User: The target is vacuolar protein sorting-associated protein 29 from Pichiaceae.

Target sequence: MLILALADLYVPERATDLPKQFKKLLQPNGKINKVVCLGNTGSSKLVKEYLESLTNDKSNFHMVRGETDTDVTLPQSLVLTVDNLKIGIINGFQVVPKTDALSLLNHARMMDADILISGGTHRVEAYTLDGKFFVNPGTATGAFTTDSLEPVDTSFCLLEVVNNTCTLYLYTLVDGDVKIDKLVYSKDSV

Starting minibinder: QERSVIYSAKNRGGNIEYVKRTKLTAEEGIQILAQLRIRAVIEDAREKGDKEGAEEEIKEIQEISNVKLQELKEEKKEKKKRKKKKKKQ

Structure prediction before any mutation:
Amino acid sequence: MLILALADLYVPERATDLPKQFKKLLQPNGKINKVVCLGNTGSSKLVKEYLESLTNDKSNFHMVRGETDTDVTLPQSLVLTVDNLKIGIINGFQVVPKTDALSLLNHARMMDADILISGGTHRVEAYTLDGKFFVNPGTATGAFTTDSLEPVDTSFCLLEVVNNTCTLYLYTLVDGDVKIDKLVYSKDSV
Amino acid sequence: QERSVIYSAKNRGGNIEYVKRTKLTAEEGIQILAQLRIRAVIEDAREKGDKEGAEEEIKEIQEISNVKLQELKEEKKEKKKRKKKKKKQ
């Protein structure tokens, strides 16, 4: 199963659109099984429609609430069961500080998740802690954050889940070029 | 100004494990995305039993991937032209 995860778009409030380099990679032809948006998307209907178009059906587009989203019907968290893995999804505004690994671990345990995808920091992270995999896709548009003076990571990630294994592909825009990194996580692997 | 994607196998007060990172080329990134999309199409076709539809979709993904690889090749040529201009000046 192929999952796109992205966060913190802020269109049009903080960014005009996804980078053209990312839109060239992400064609609106419904070839991605699921899209997961971690919130703080902004008010652009066109950007939301574009993200929905990356999958073959709206039921495969998942969104959680970020602190700037006004739609109160958005869930604060989601859990997706994919093969042998449970994938927890939150924005991360629930965690103070947002990068605190032990607080994120507590959230993953409460959700009974093997993988926790969180955002809100505008910076990429990926690591294992206590047998669980933690992923932050950064900001898909390069939108600024008021929480830090550090440069943002303009990025998105693809997860391929097969049985108990997740292969993560992180796509980052650096000086106009797309850089790709691959990480592998397996549940019950050492 | 290289700004790598940040992965950390940091000890944050627990059993933080090293996650091996593999860097990929831009060409590999385009090819992998095409392969992942093809696997998704095959999985969907198995559930629906639509072999002809899947073959057409796979062909489309391969064609788009080839166009993107050609665009990347042209970007590299453009960068070489700019470097030559800078040397002349």

No experimental measurements are used, so the structures and binding effects here are computational predictions.

Does the binder mutant Arg12His/Glu17Met/Thr22Ser/Leu24Arg make the binder–target association less stable?

Advisor: Yes, association is predicted to become less stable. Neither this mutant nor the starting design has a reliable pose, so contacts cannot explain the effect of these loop mutations. The starting design remains the running best.

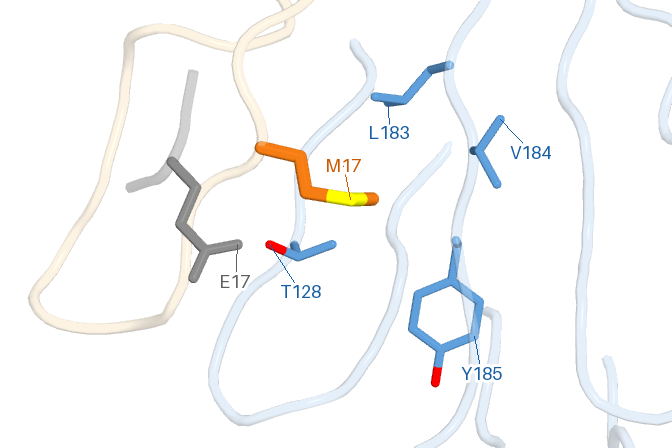
Glu17Met near target Thr128, Leu183 and Val184, with the old binder overlaid on the new pose, the old side chain gray, the new one orange and target residues blue. Each close-up shows one of several predicted models, with close polar atoms joined by dashes; the discussion ignores those that don't recur across predictions.

User: Say whether Ile32Met hurts or helps binding to the target.

Advisor: It helps, according to the prediction, and joins the running best. The binder now takes a credible pose, with Met32 in its first helix resting against target Tyr169. Flexible, unbranched methionine may fit that ring better than isoleucine.

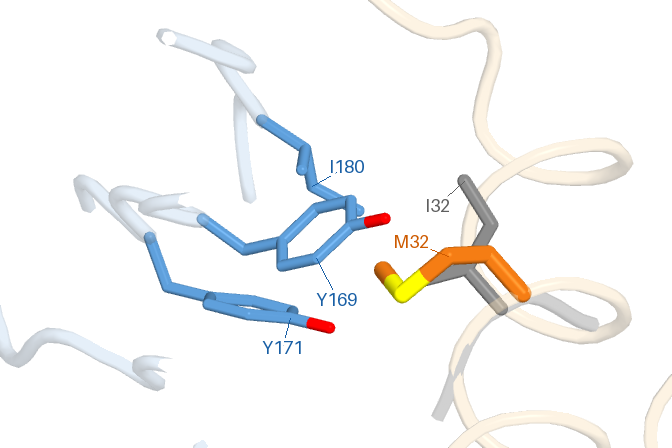
Ile32Met with target Tyr169, Tyr171 and Ile180.

User: True or false: Gly29His makes it a weaker binder.

Advisor: True, it is predicted to become much weaker, so glycine stays. Gly29, in the first helix, only grazes target Tyr171 and Ile180, and with histidine the pose becomes uncertain. There may be too little room for a ring.

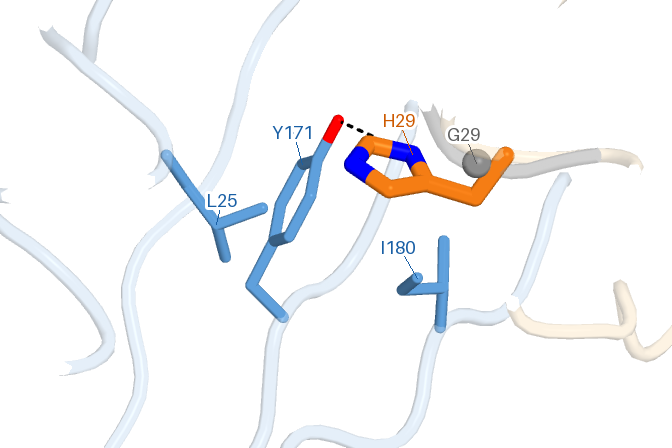
Gly29His with target Leu25, Tyr171 and Ile180.

User: Is the Arg21Pro mutant predicted to be the better binder?

Advisor: Yes, predicted better, and it becomes the running best. Arg21 lay against target Leu183, while Pro21 touches both Leu183 and Asp181. Proline may stiffen this binder loop in a suitable shape. Elsewhere, binder Ala40 and Val41 gain contacts with target Asn33 and Lys31, while binder Arg3 leaves target Arg123 and Pro151.

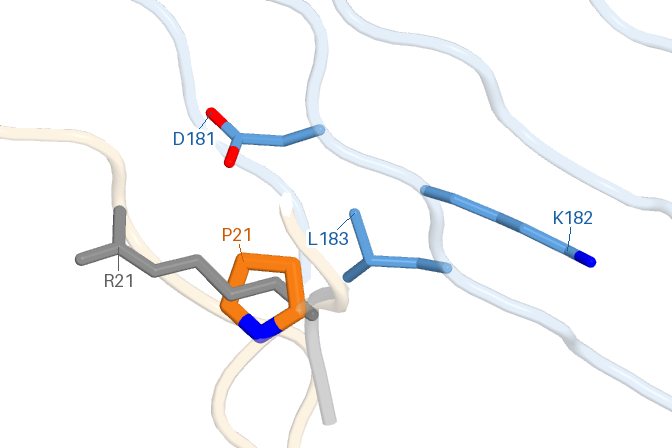
Arg21Pro with target Asp181, Lys182 and Leu183.

User: Describe the binding consequence of Ser4His/Gly14Leu/Leu33Asn/Arg37Val.

Advisor: Decline, predicted to be large, so none is kept. The pose moves, and the binder loses hydrogen bonds from Ser4 to target Arg123 and from Arg37 to the backbone of target Leu25. Binder Asn33 trades leucine's packing against Leu25 for a hydrogen bond to target Tyr171. Leu14 and Val37 find new packing, but the individual effects cannot be separated.

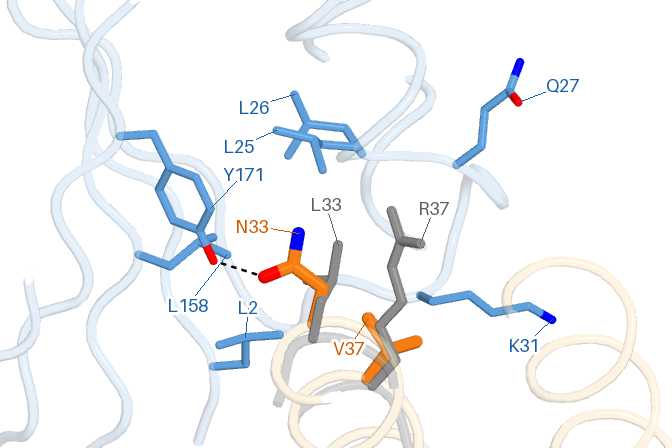
Arg37Val and Leu33Asn with target Leu25, Lys31 and Tyr171.

User: Does Leu33Ser improve binding, or is it a liability?

Advisor: It's a serious liability in the prediction, and leucine stays. Leu33, in the first helix, nestles against target Leu25, whereas serine leaves no dependable pose. A small polar side chain probably cannot replace that hydrophobic contact.

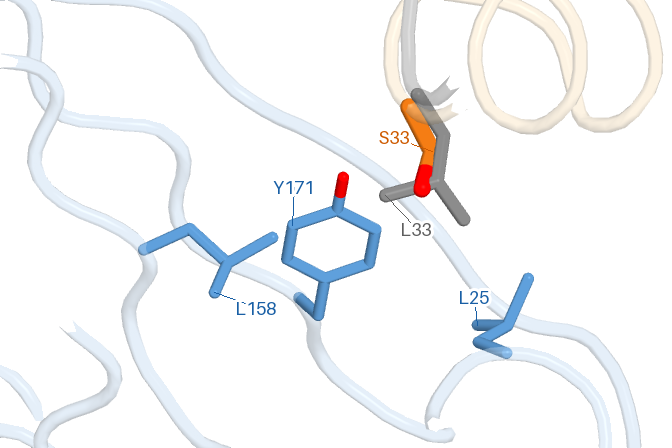
Leu33Ser with target Leu25, Leu158 and Tyr171.

User: Does Ser8Trp/Leu24Ile/Leu33Val/Asp44Tyr make the association less stable?

Advisor: Yes, the predicted association is far less stable, and the running best stands. Binder Ser8 had no lasting contact, but Leu24 lay against target Tyr169 and Ile180, Leu33 against Leu25, and Asp44 hydrogen-bonded to Asn56. The mutant has no trustworthy pose, and no single mutation can be blamed.

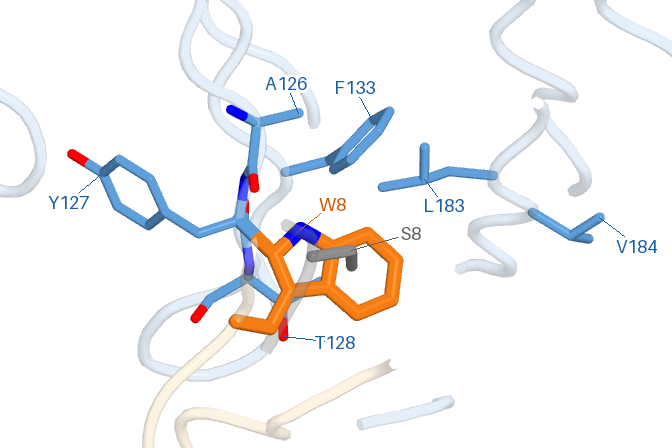
Ser8Trp with target Ala126, Tyr127 and Phe133.

User: Say whether Arg37Gln hurts or helps binding.

Advisor: It is predicted to help and is carried forward. In the first helix, arginine's hydrogen bond to the target Leu25 backbone gives way to glutamine lying against target Lys31. Removing a positive charge near that lysine may be useful. Binder Tyr7, Asp44 and Ile64 also gain contacts with target Ala126, Asn33 and Pro28, respectively.

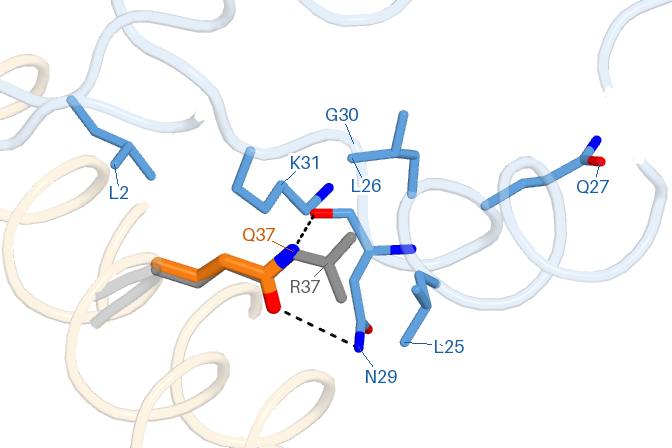
Arg37Gln with target Leu25 and Lys31.

User: True or false: Met32Phe/Leu33Tyr/Asp44Gln/Lys68Arg makes it a weaker binder.

Advisor: True, it is expected to be far weaker and is dropped. Binder Phe32 still meets target Tyr169, and Tyr33 retains Leu25 while adding Leu158 and a hydrogen bond to the Leu25 backbone. Position 68 remains marginal. Gln44 loses the hydrogen bonds to target Asn33 and Asn56, and binder Ile64 leaves Pro28, but the contacts do not single out a cause.

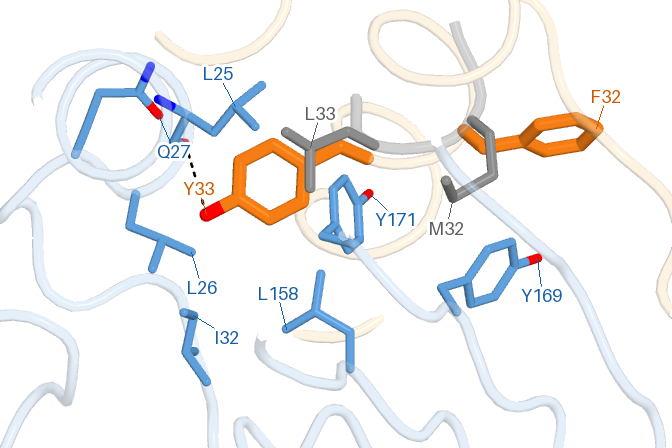
Leu33Tyr and Met32Phe with target Leu25, Leu158 and Tyr169.

User: Is the Leu24Phe mutant predicted to be the better binder?

Advisor: No, predicted worse, so leucine remains. This loop position keeps its backbone hydrogen bond to target Ile180, but the ring contacts Ile180 and Lys182 instead of Ile180 and Tyr169. The binder repositions, losing contacts at target Lys31, Asn33 and Pro28. Phenylalanine may be too bulky for leucine's place.

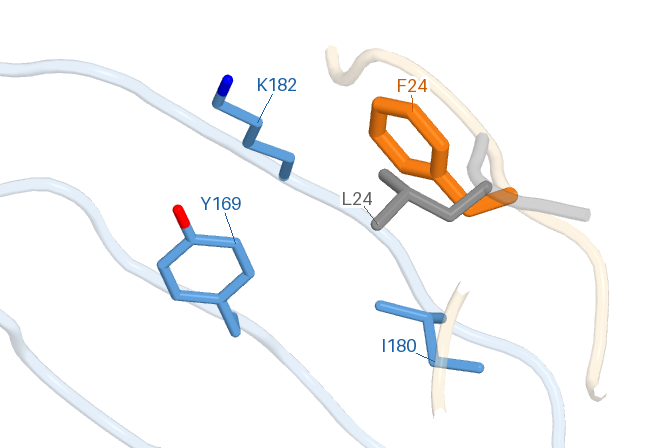
Leu24Phe with target Tyr169, Ile180 and Lys182.

User: Describe the binding consequence of Gly29Pro.

Advisor: Decline, a steep one in the prediction, so glycine is retained. Glycine just brushed target Ile180, while proline presses on Leu25, Tyr171, Val178 and Ile180. The binder moves, breaking its Lys23 salt bridge to target Asp181 and its Ala40 contacts. As with histidine, added bulk seems to prevent close seating.

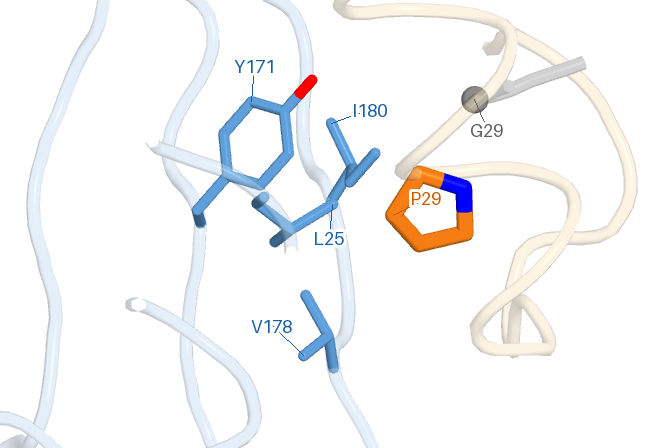
Gly29Pro with target Leu25, Tyr171, Val178 and Ile180.

User: Does Asp44Gly improve binding, or is it a liability?

Advisor: Neither; it's predicted to be neutral, and the running best is unchanged. The first helix loses aspartate's hydrogen bonds to target Asn33 and Asn56, while other contacts come and go. Those bonds appear dispensable, perhaps because water can replace them.

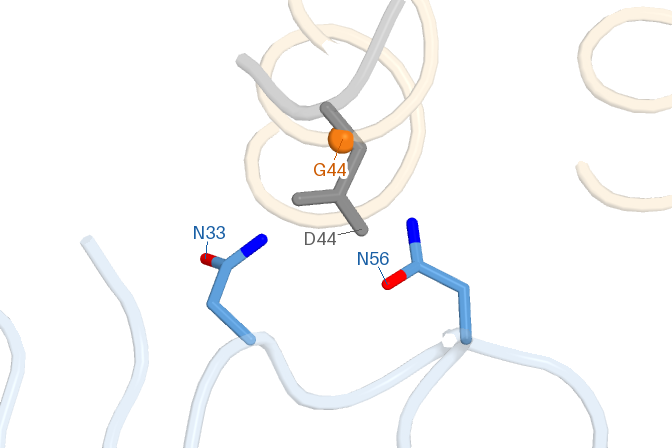
Asp44Gly with target Asn33 and Asn56.

User: Does Ala40Arg make the association less stable?

Advisor: Yes, much less stable in the model, so alanine stays. Ala40, in the first helix, sits against target Leu2 and hydrogen-bonds through its backbone to Asn33. Arginine instead reaches the Gly30 backbone and lies along Lys31, Ile32 and Asn33. The pose changes and binder Glu43 loses target Met1, suggesting that a long, charged side chain does not fit.

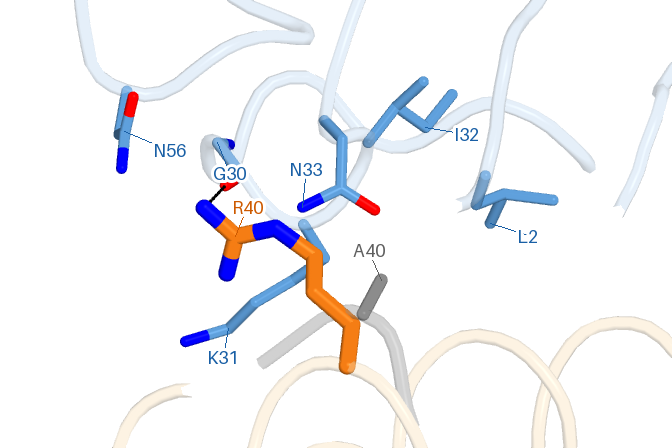
Ala40Arg with target Leu2, Gly30, Lys31 and Asn33.

User: Say whether Arg3Ala/Ser4Ala/Leu24Lys/Asp44Glu hurts or helps binding.

Advisor: It is predicted to hurt badly and is discarded. No convincing pose remains. Binder Arg3 and Ser4 had no persistent contacts, and Asp44 was replaceable by glycine. That makes charged Lys24, replacing the leucine against target Tyr169 and Ile180, the likeliest cause, though it is not tested alone.

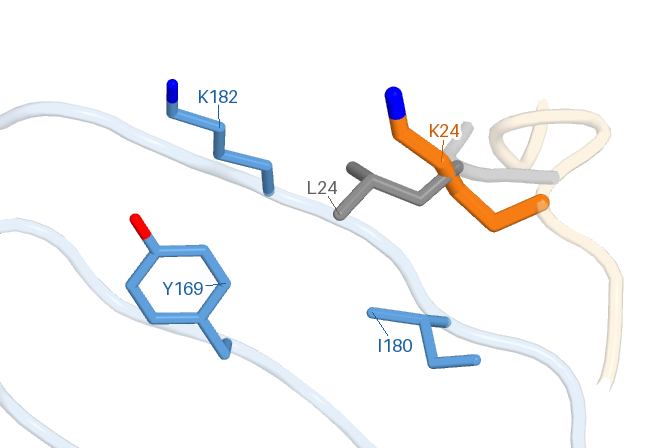
Leu24Lys with target Tyr169, Ile180 and Lys182.

User: True or false: Ile6Ser/Tyr7Phe/Glu17Lys/Asp44Ala makes it a weaker binder.

Advisor: False, it is predicted to become stronger, and all four mutations enter the running best. Binder positions 6 and 7 release target Glu125, Ala126 and Leu170, and Ala44 gives up aspartate's hydrogen bonds. Loop residue 17, previously unengaged, now hydrogen-bonds through its backbone to target Thr128. Binder Val19 and Lys68 gain packing against target Leu183 and Leu25. The loop may sit better, but no one mutation can take the credit.

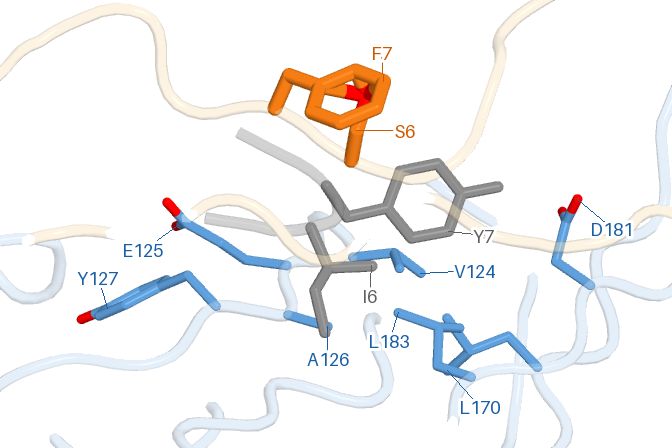
Tyr7Phe and Ile6Ser with target Glu125, Ala126 and Leu170.

User: Is the Ile64Val mutant predicted to be the better binder?

Advisor: No, predicted comparable, so isoleucine stays. Both side chains reach from the second helix to target Gln27 and Pro28. Binder Ile61 loses target Pro28 while binder Ile16 gains target Ala101. The extra methyl group seems to matter little.

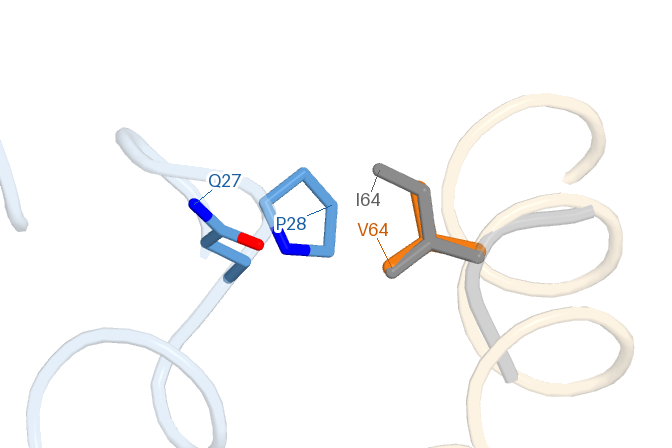
Ile64Val with target Gln27 and Pro28.

User: Which design is best overall, and what does this target want from a binder?

Advisor: The best carries Ile6Ser/Tyr7Phe/Glu17Lys/Arg21Pro/Ile32Met/Arg37Gln/Asp44Ala. It has a confident modelled interface and is predicted to bind far better than the starting design.

Final sequence: QERSVSFSAKNRGGNIKYVKPTKLTAEEGIQMLAQLQIRAVIEAAREKGDKEGAEEEIKEIQEISNVKLQELKEEKKEKKKRKKKKKKQ

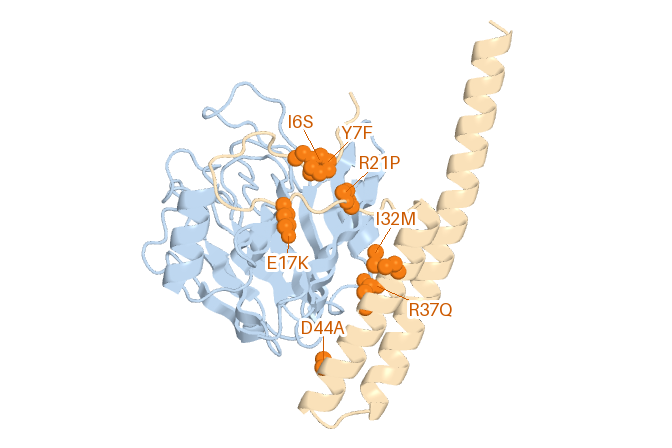
The whole final complex, with the target pale blue, the binder pale orange and side chains that differ from the start as orange spheres.

The predictions favor a binder loop that follows the target's strands, with Pro21 against Leu183 and backbone hydrogen bonds from binder residues 17, 22 and 24 to target Thr128, Lys182 and Ile180. They also favor medium-sized, nonaromatic hydrophobic side chains: binder Leu24 and Met32 on target Tyr169, and binder Leu33 on target Leu25. Neutral Gln37 suits target Lys31, and either isoleucine or valine at binder position 64 covers target Pro28.

Modelled salt bridges join binder Lys23 to target Asp181, Arg39 to Glu160, Glu57 and Glu60 to Lys31, and Lys79 to Asp177, though no mutant tests these directly. Binder position 44 does not appear to need its hydrogen bonds.

The predictions favor keeping binder Gly29 and Ala40 small, and avoiding a small polar residue at 33 or an aromatic ring at 24. Extra local contacts are a poor trade when they move the rest of the binder out of place.